Student: The target is a thioesterase family protein from Streptomyces.

Target sequence: MTSADSDAPVGVYEVVAVHFEDLDAYGMVHHNKYPFLFERAFNGYLIRKGFSFGRASGSPAEMLQVVRSMEVTYDVPITRLGEIHVQFWLEHVGRSSFTYKFVIWSADRATVHARGTRAMVNLDAVTLRPAPLTPDLLEFSRPLMSDDLLAALEAMKAGG

Starting binder: MKMRTYVYAAFPKDSDEPDDVSLFDAEDDDEARREMRRRIRQFLEDNGEDDEDYRFVLARFER

Predicted structure:
Amino acid sequence: MTSADSDAPVGVYEVVAVHFEDLDAYGMVHHNKYPFLFERAFNGYLIRKGFSFGRASGSPAEMLQVVRSMEVTYDVPITRLGEIHVQFWLEHVGRSSFTYKFVIWSADRATVHARGTRAMVNLDAVTLRPAPLTPDLLEFSRPLMSDDLLAALEAMKAGG
Amino acid sequence: MKMRTYVYAAFPKDSDEPDDVSLFDAEDDDEARREMRRRIRQFLEDNGEDDEDYRFVLARFER
Repeated sequence: MTSADSDAPVGVYEVVAVHFEDLDAYGMVHHNKYPFLFERAFNGYLIRKGFSFGRASGSPAEMLQVVRSMEVTYDVPITRLGEIHVQFWLEHVGRSSFTYKFVIWSADRATVHARGTRAMVNLDAVTLRPAPLTPDLLEFSRPLMSDDLLAALEAMKAGG
Repeated sequence: MKMRTYVYAAFPKDSDEPDDVSLFDAEDDDEARREMRRRIRQFLEDNGEDDEDYRFVLARFER
């Protein structure tokens, strides 16, 4: 059976550890640490897939991926050290930019801690100006594109 | 009122492959067109392109 309901899971899930330094004086993850939780998940995924943007490996890179903007909605405080699950996927892909959506879940995935977006721009490492996504970046991004985005793209190509 | 999902894409006039594609939510078509204009502006600025070289499409996305 291949029927996916309208709420089928999207993207990937990465497990991330909440560390002591993430907690504030109230024993909660400080709101300004949530971008780092996403960053840990994203980089963990890159390492697991064997993809490197150069700078992460210590080698000079031709391209840099930088954050243009990030939005976070804080639903339920994270109050425990240890495991959380970060889900993320793409719903925007452009010539030199792309935007992730993400959800930060409790370890049992019963609680949404936070939701958000992170818009990225690919830059030429020398000029620091936007530059087209490389073939490697496009290949990396393809599995992260949501089914809805892929379906929309195909419909636009077919019918114009 | 329930949000609707739209798809936006930017195609070079000589191509059926888009250079920019996005899903987003809006309450109605007027809000969606405003959002599309913001996305077009950002795309053109990022890439140093003229709008005359592109075809922009906005459609309601329905599953």

Tutor: All structures and outcomes here are computed predictions, plausible but unverified by measurement.

Student: The binder's loop residue Glu49 forms a salt bridge with target Arg95, strand residue Val57 touches target Met156, and loop residue Phe61 lies against target Asp148, Ala151 and Ala152. Is predicted binding diminished by p.Glu49Trp + p.Val57Thr + p.Phe61Lys?

Tutor: Yes, greatly. The binder cannot be placed reliably, so no new contacts explain this. Losing a charge pair and two hydrophobic side chains may all contribute.

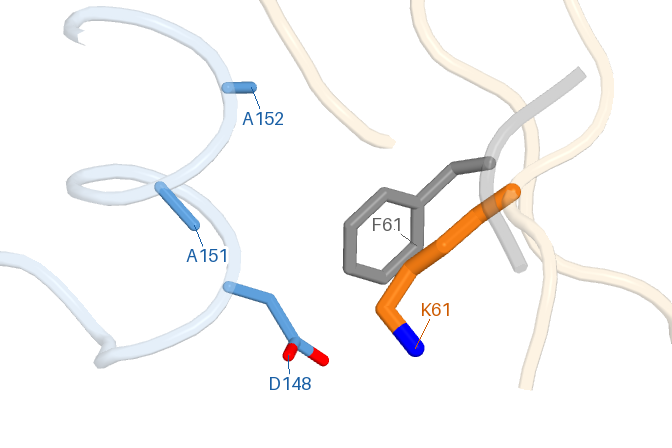
Binder p.Phe61Lys beside target Asp148, Ala151 and Ala152, with the old side chain gray, the new one orange and target residues blue. Each close-up shows one of several predicted models, with close polar atoms joined by dashes; some don't hold up in repeat predictions, and the text doesn't count them.

Student: Val21, in the binder's second strand, shares a backbone hydrogen bond with target Val93 and nestles against Val93, Leu149 and Leu153. How does p.Val21Ile fare?

Tutor: It is predicted to fare better and becomes the running best. Ile21 keeps the backbone bond and meets target Leu149, Ala152 and Leu153, while binder Arg55 bonds to the backbone of target Gly160. The extra carbon probably fills the hydrophobic space more fully.

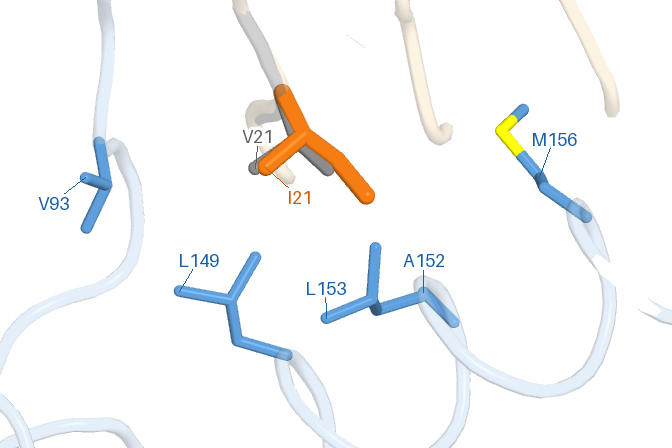
Binder p.Val21Ile among target Val93, Leu149, Ala152 and Leu153.

Student: What would you anticipate from p.Ile21Val + p.Glu49Trp, changing that isoleucine and the salt-bridge partner of target Arg95?

Tutor: A large predicted decline. Val21 loses target Ala152, Trp49 finds no lasting partner, and several hydrogen bonds disappear, though one forms. The drop exceeds the earlier gain from isoleucine, suggesting that tryptophan carries its own cost.

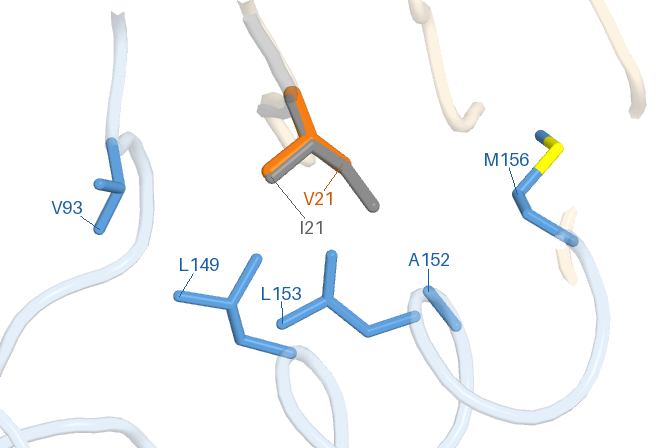
Binder p.Ile21Val among target Val93, Leu149, Ala152 and Leu153.

Student: Binder Leu23, on the second strand, pairs its backbone with target Glu91 and touches Glu91, Asp148 and Leu149. Does p.Leu23Glu diminish binding?

Tutor: Yes, the predicted loss is large. Glu23 keeps the pairing and hydrogen-bonds to target Trp89 and Ser146, but leaves Leu149 and sits near the negative Asp148. Repulsion and lost hydrophobic contact probably outweigh the new bonds.

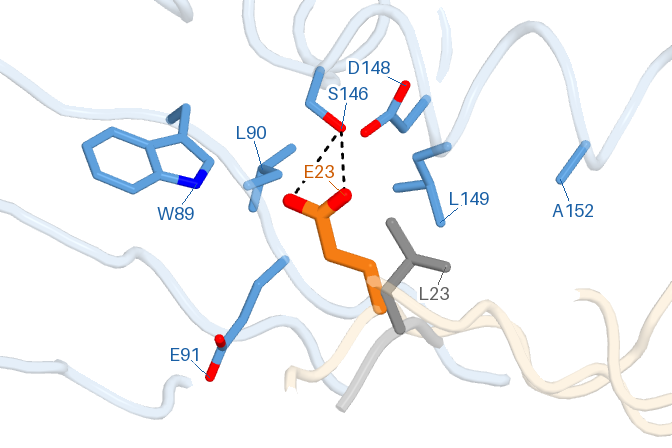
Binder p.Leu23Glu near target Trp89, Glu91, Ser146 and Asp148.

Student: Binder Phe61 covers Asp148, Ala151 and Ala152 on the target's helix. How does p.Phe61Gln compare with the running best?

Tutor: It is predicted to fare worse. Gln61 only grazes target Asp148 and Ala152, and binder Arg63 no longer lies snugly against Asp148. A flat ring seems to cover this surface better than a flexible amide.

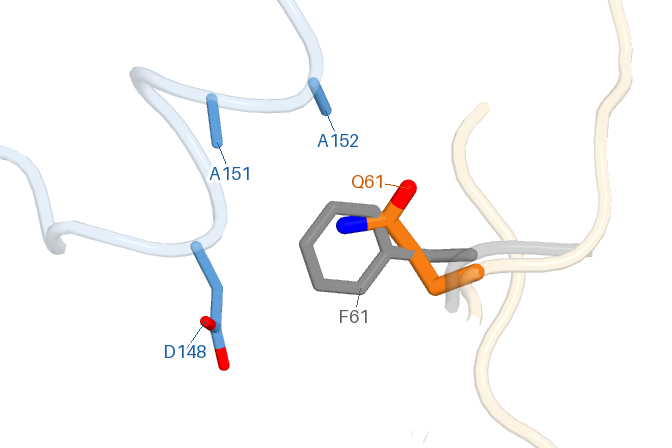
Binder p.Phe61Gln beside target Asp148, Ala151 and Ala152.

Student: Binder loop residue Asp16 brushes target Lys157, while strand residue Ser22 touches target His92 and hydrogen-bonds to the Glu91 backbone. What would you expect from p.Asp16Asn + p.Ser22Ala?

Tutor: A predicted improvement, and both mutations carry forward. Asn16 skims target Lys157 and Gly160, and Ala22 keeps the His92 contact without serine's bond. That bond appears dispensable, but the contacts do not explain the gain.

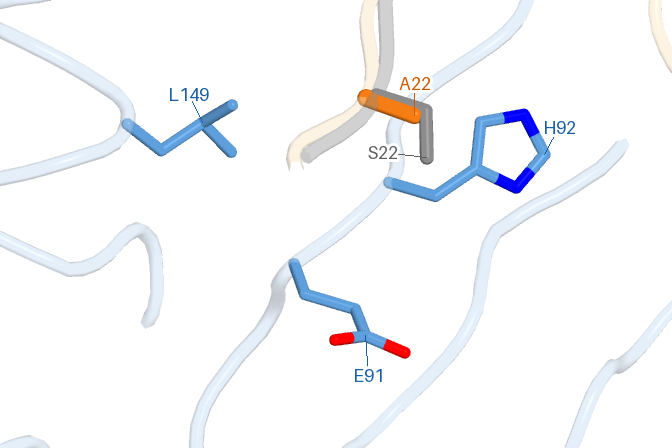
Binder p.Ser22Ala near target Glu91, His92 and Leu149.

Student: Binder Leu23 still rests against target Asp148 and Leu149. Is binding diminished by p.Leu23Trp?

Tutor: Yes, severely in the prediction, and no dependable bound arrangement emerges. Tryptophan is presumably too bulky for the space between the target's strand and helix, so hydrophobicity alone seems insufficient.

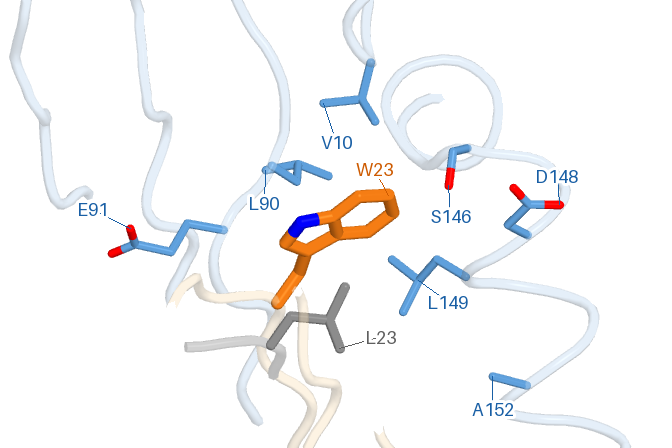
Binder p.Leu23Trp near target Glu91, Asp148 and Leu149.

Student: Ala9, in the binder's first strand, just reaches target Met156, and the binder's terminal Arg63 forms a salt bridge with target Asp148. How does p.Ala9Leu + p.Arg63Gln fare?

Tutor: Far worse, as modelled. Leu9 settles against Met156, but binder Val7 and Val57 lose it, and Gln63 hardly reaches Asp148. Either crowding by leucine or the missing salt bridge could be responsible.

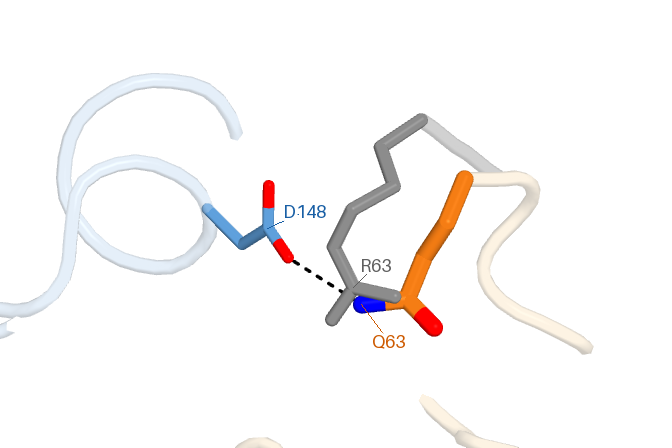
Binder p.Arg63Gln beside target Asp148.

Student: Binder loop residues Glu17 and Arg63 form salt bridges with target Lys157 and Asp148 respectively, and binder Val57 contacts target Met156. What do you anticipate from p.Glu17Lys + p.Val57Ile + p.Arg63Phe?

Tutor: A steep predicted decline. Lys17 and Ile57 make no persistent contact, and Phe63 touches Asp148 without balancing its charge. Losing both salt bridges is a plausible cause, though this design cannot separate the mutations.

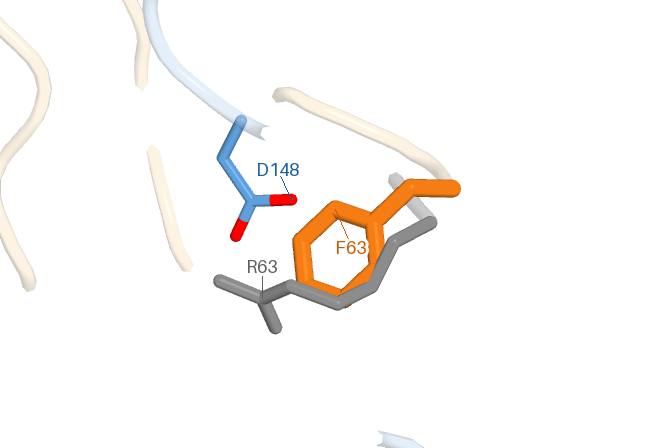
Binder p.Arg63Phe beside target Asp148.

Student: Val7, on the binder's first strand, meets target Ala152 and Met156, while binder Glu49 pairs with target Arg95. Is binding diminished by p.Val7Ala + p.Glu49Asp?

Tutor: No, predicted binding is about the same, and the running best stays. Ala7 keeps only Met156, and Asp49 preserves the salt bridge. Given the tryptophan designs, negative charge at position 49 probably matters more than length.

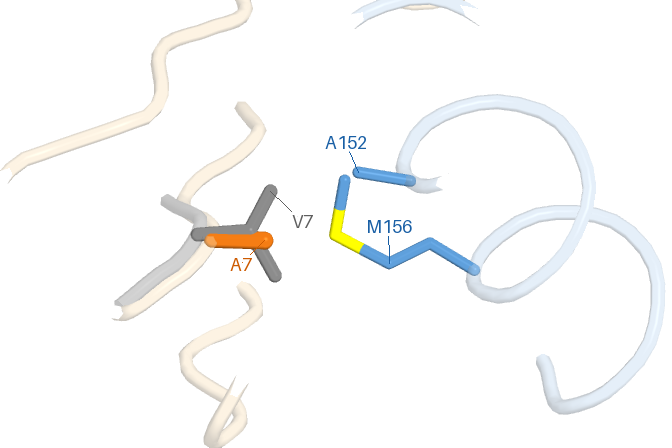
Binder p.Val7Ala beside target Ala152 and Met156.

Student: Binder Val7 and Ile21 both face the target's helix, the first at Ala152 and Met156, the second at Leu149 and Leu153. How does p.Val7Ile + p.Ile21Met fare?

Tutor: About equally in the prediction, so neither is kept. Both retain those contacts, and binder Arg63 gains a salt bridge with target Glu91. This patch seems to tolerate some variation among hydrophobic side chains.

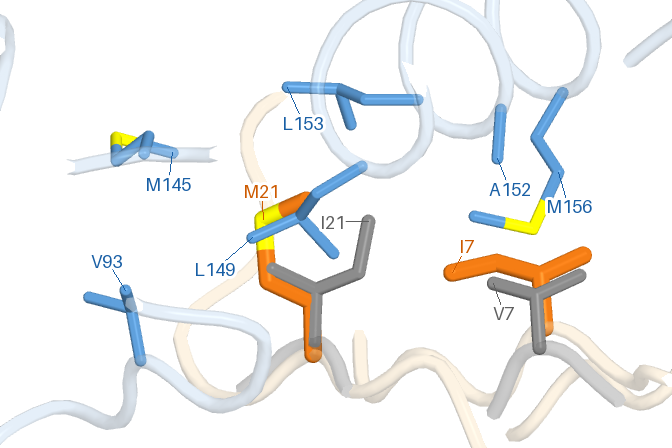
Binder p.Val7Ile + p.Ile21Met against target Leu149, Ala152, Leu153 and Met156.

Student: On the binder's strands, Phe11 touches target Met156, Asp19 holds target Arg95 through a backbone bond and a salt bridge, and Tyr54 hydrogen-bonds to that arginine. What would you expect from p.Phe11Leu + p.Asp19Glu + p.Tyr54Phe?

Tutor: A predicted improvement, making this design the running best. Glu19 keeps both links, Leu11 and Phe54 only brush their partners, and binder Pro18 gains contact with Met156. The longer glutamate may reach Arg95 more comfortably, but no single mutation can take the credit.

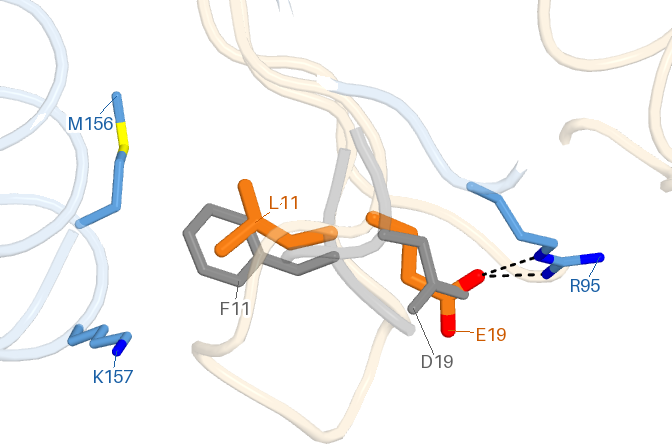
Binder p.Phe11Leu + p.Asp19Glu near target Arg95, Met156 and Lys157.

Student: Binder loop residue Pro18 touches target Leu153 and Met156, and binder Val57 also meets Met156. Asn47, on the binder's helix, contacts target Arg95 and hydrogen-bonds to Ser96. Does p.Pro18Phe + p.Asn47Tyr + p.Val57Phe diminish binding?

Tutor: Yes, predicted binding falls sharply. Phe18 meets target Val93 and Leu153, and Tyr47 bonds to the backbones of Arg95 and Ser96. However, Phe57 disengages, and binder Asn16 and Glu17 loosen from target Lys157. The added rings may together disturb the fit.

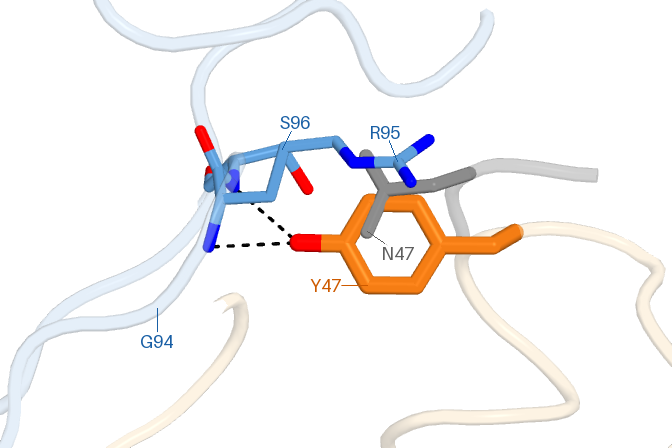
Binder p.Asn47Tyr beside target Gly94, Arg95 and Ser96.

Student: Binder Ala22 touches target His92, which binder helix residue Arg39 grazes, and binder Leu23 contacts target Glu91, Asp148 and Leu149. How does p.Ala22Asn + p.Leu23Asn + p.Arg39Gln fare?

Tutor: It is predicted to fare much worse. Asn22 keeps His92, while Gln39 has no stable contact. Asn23 adds a hydrogen bond to Glu91 but loses Asp148, and binder Phe61 leaves target Ala152. A polar residue at position 23 is again a likely contributor.

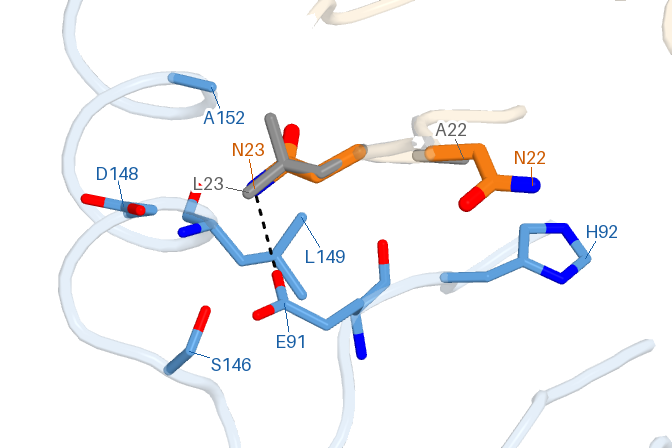
Binder p.Ala22Asn + p.Leu23Asn near target Glu91, His92, Asp148 and Leu149.

Student: Binder Ile21 and Leu23 pair with the target's strand and share its Leu149. What do you anticipate from p.Ile21Leu + p.Leu23Gln?

Tutor: A large computed decline. Both backbone bonds survive, but Leu21 loses target Ala152, and Gln23 trades leucine's close contacts for a hydrogen bond to target Ser146. Glutamine is uncharged, so charge repulsion may not be the whole problem at position 23, although Leu21 could contribute here.

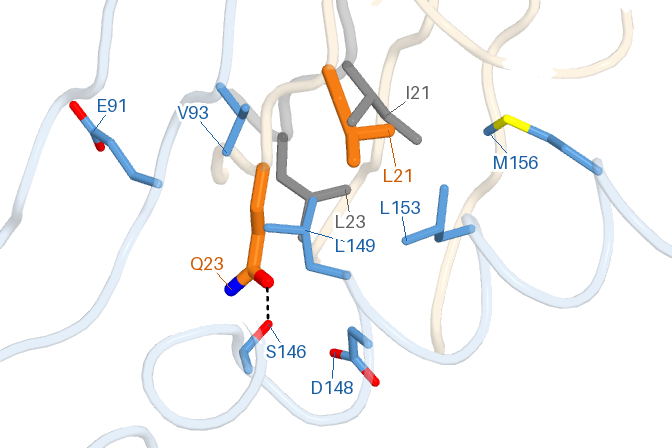
Binder p.Ile21Leu + p.Leu23Gln near target Glu91, Val93, Ser146 and Leu149.

Student: On the binder's third strand, Phe54 skims target Arg95 and Arg55 now has no consistent partner. Is binding diminished by p.Phe54Val + p.Arg55Ser?

Tutor: Yes, predicted binding is diminished. Neither new residue engages the target, and binder Asn47, Glu49 and Val57 lose interactions with target Ser96, Arg95 and Met156 respectively. The replaced residues may help position their neighbours.

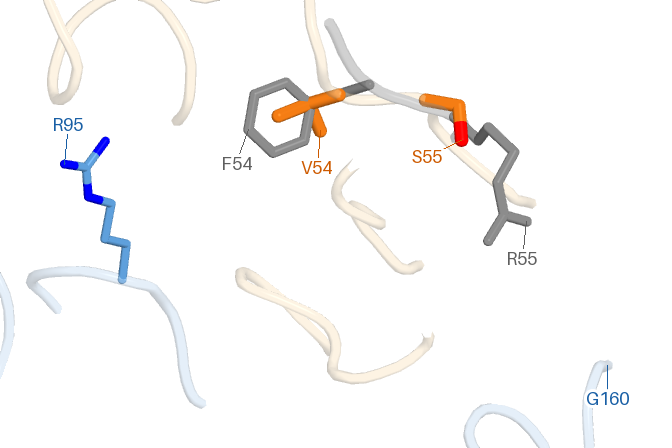
Binder p.Phe54Val + p.Arg55Ser near target Arg95 and Gly160.

Student: Which design is best overall?

Tutor: The one carrying p.Phe11Leu + p.Asp16Asn + p.Asp19Glu + p.Val21Ile + p.Ser22Ala + p.Tyr54Phe. It is predicted to be far better than the start, with a confidently modelled interface.

Its sequence: MKMRTYVYAALPKDSNEPEDIALFDAEDDDEARREMRRRIRQFLEDNGEDDEDFRFVLARFER

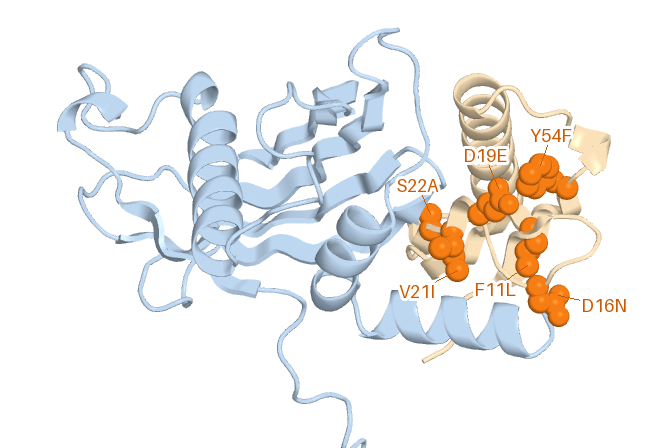
The whole final complex, with the target pale blue, the binder pale orange and side chains that differ from the start as orange spheres.

Student: What does this target want from a binder?

Tutor: The predictions favor a strand whose positions 19, 21 and 23 pair with the backbones of target Arg95, Val93 and Glu91. Medium-sized hydrophobic side chains, Ile21 and especially Leu23, reach from it to the target's helix. Binder Val7, Ala9, Pro18, Val57 and an aromatic Phe61 extend that cover, while alanine suffices at 22.

Around this core, they favor complementary charges: binder acids at 19 and 49 for target Arg95, at 17 for target Lys157 and at the unvaried 46 for target Arg68, plus binder Arg63 for target Asp148.

They disfavor polar or oversized residues at 23, polar ones at 61, and combinations that remove salt bridges or crowd target Met156. Extra hydrogen bonds do not appear to repay lost hydrophobic fit.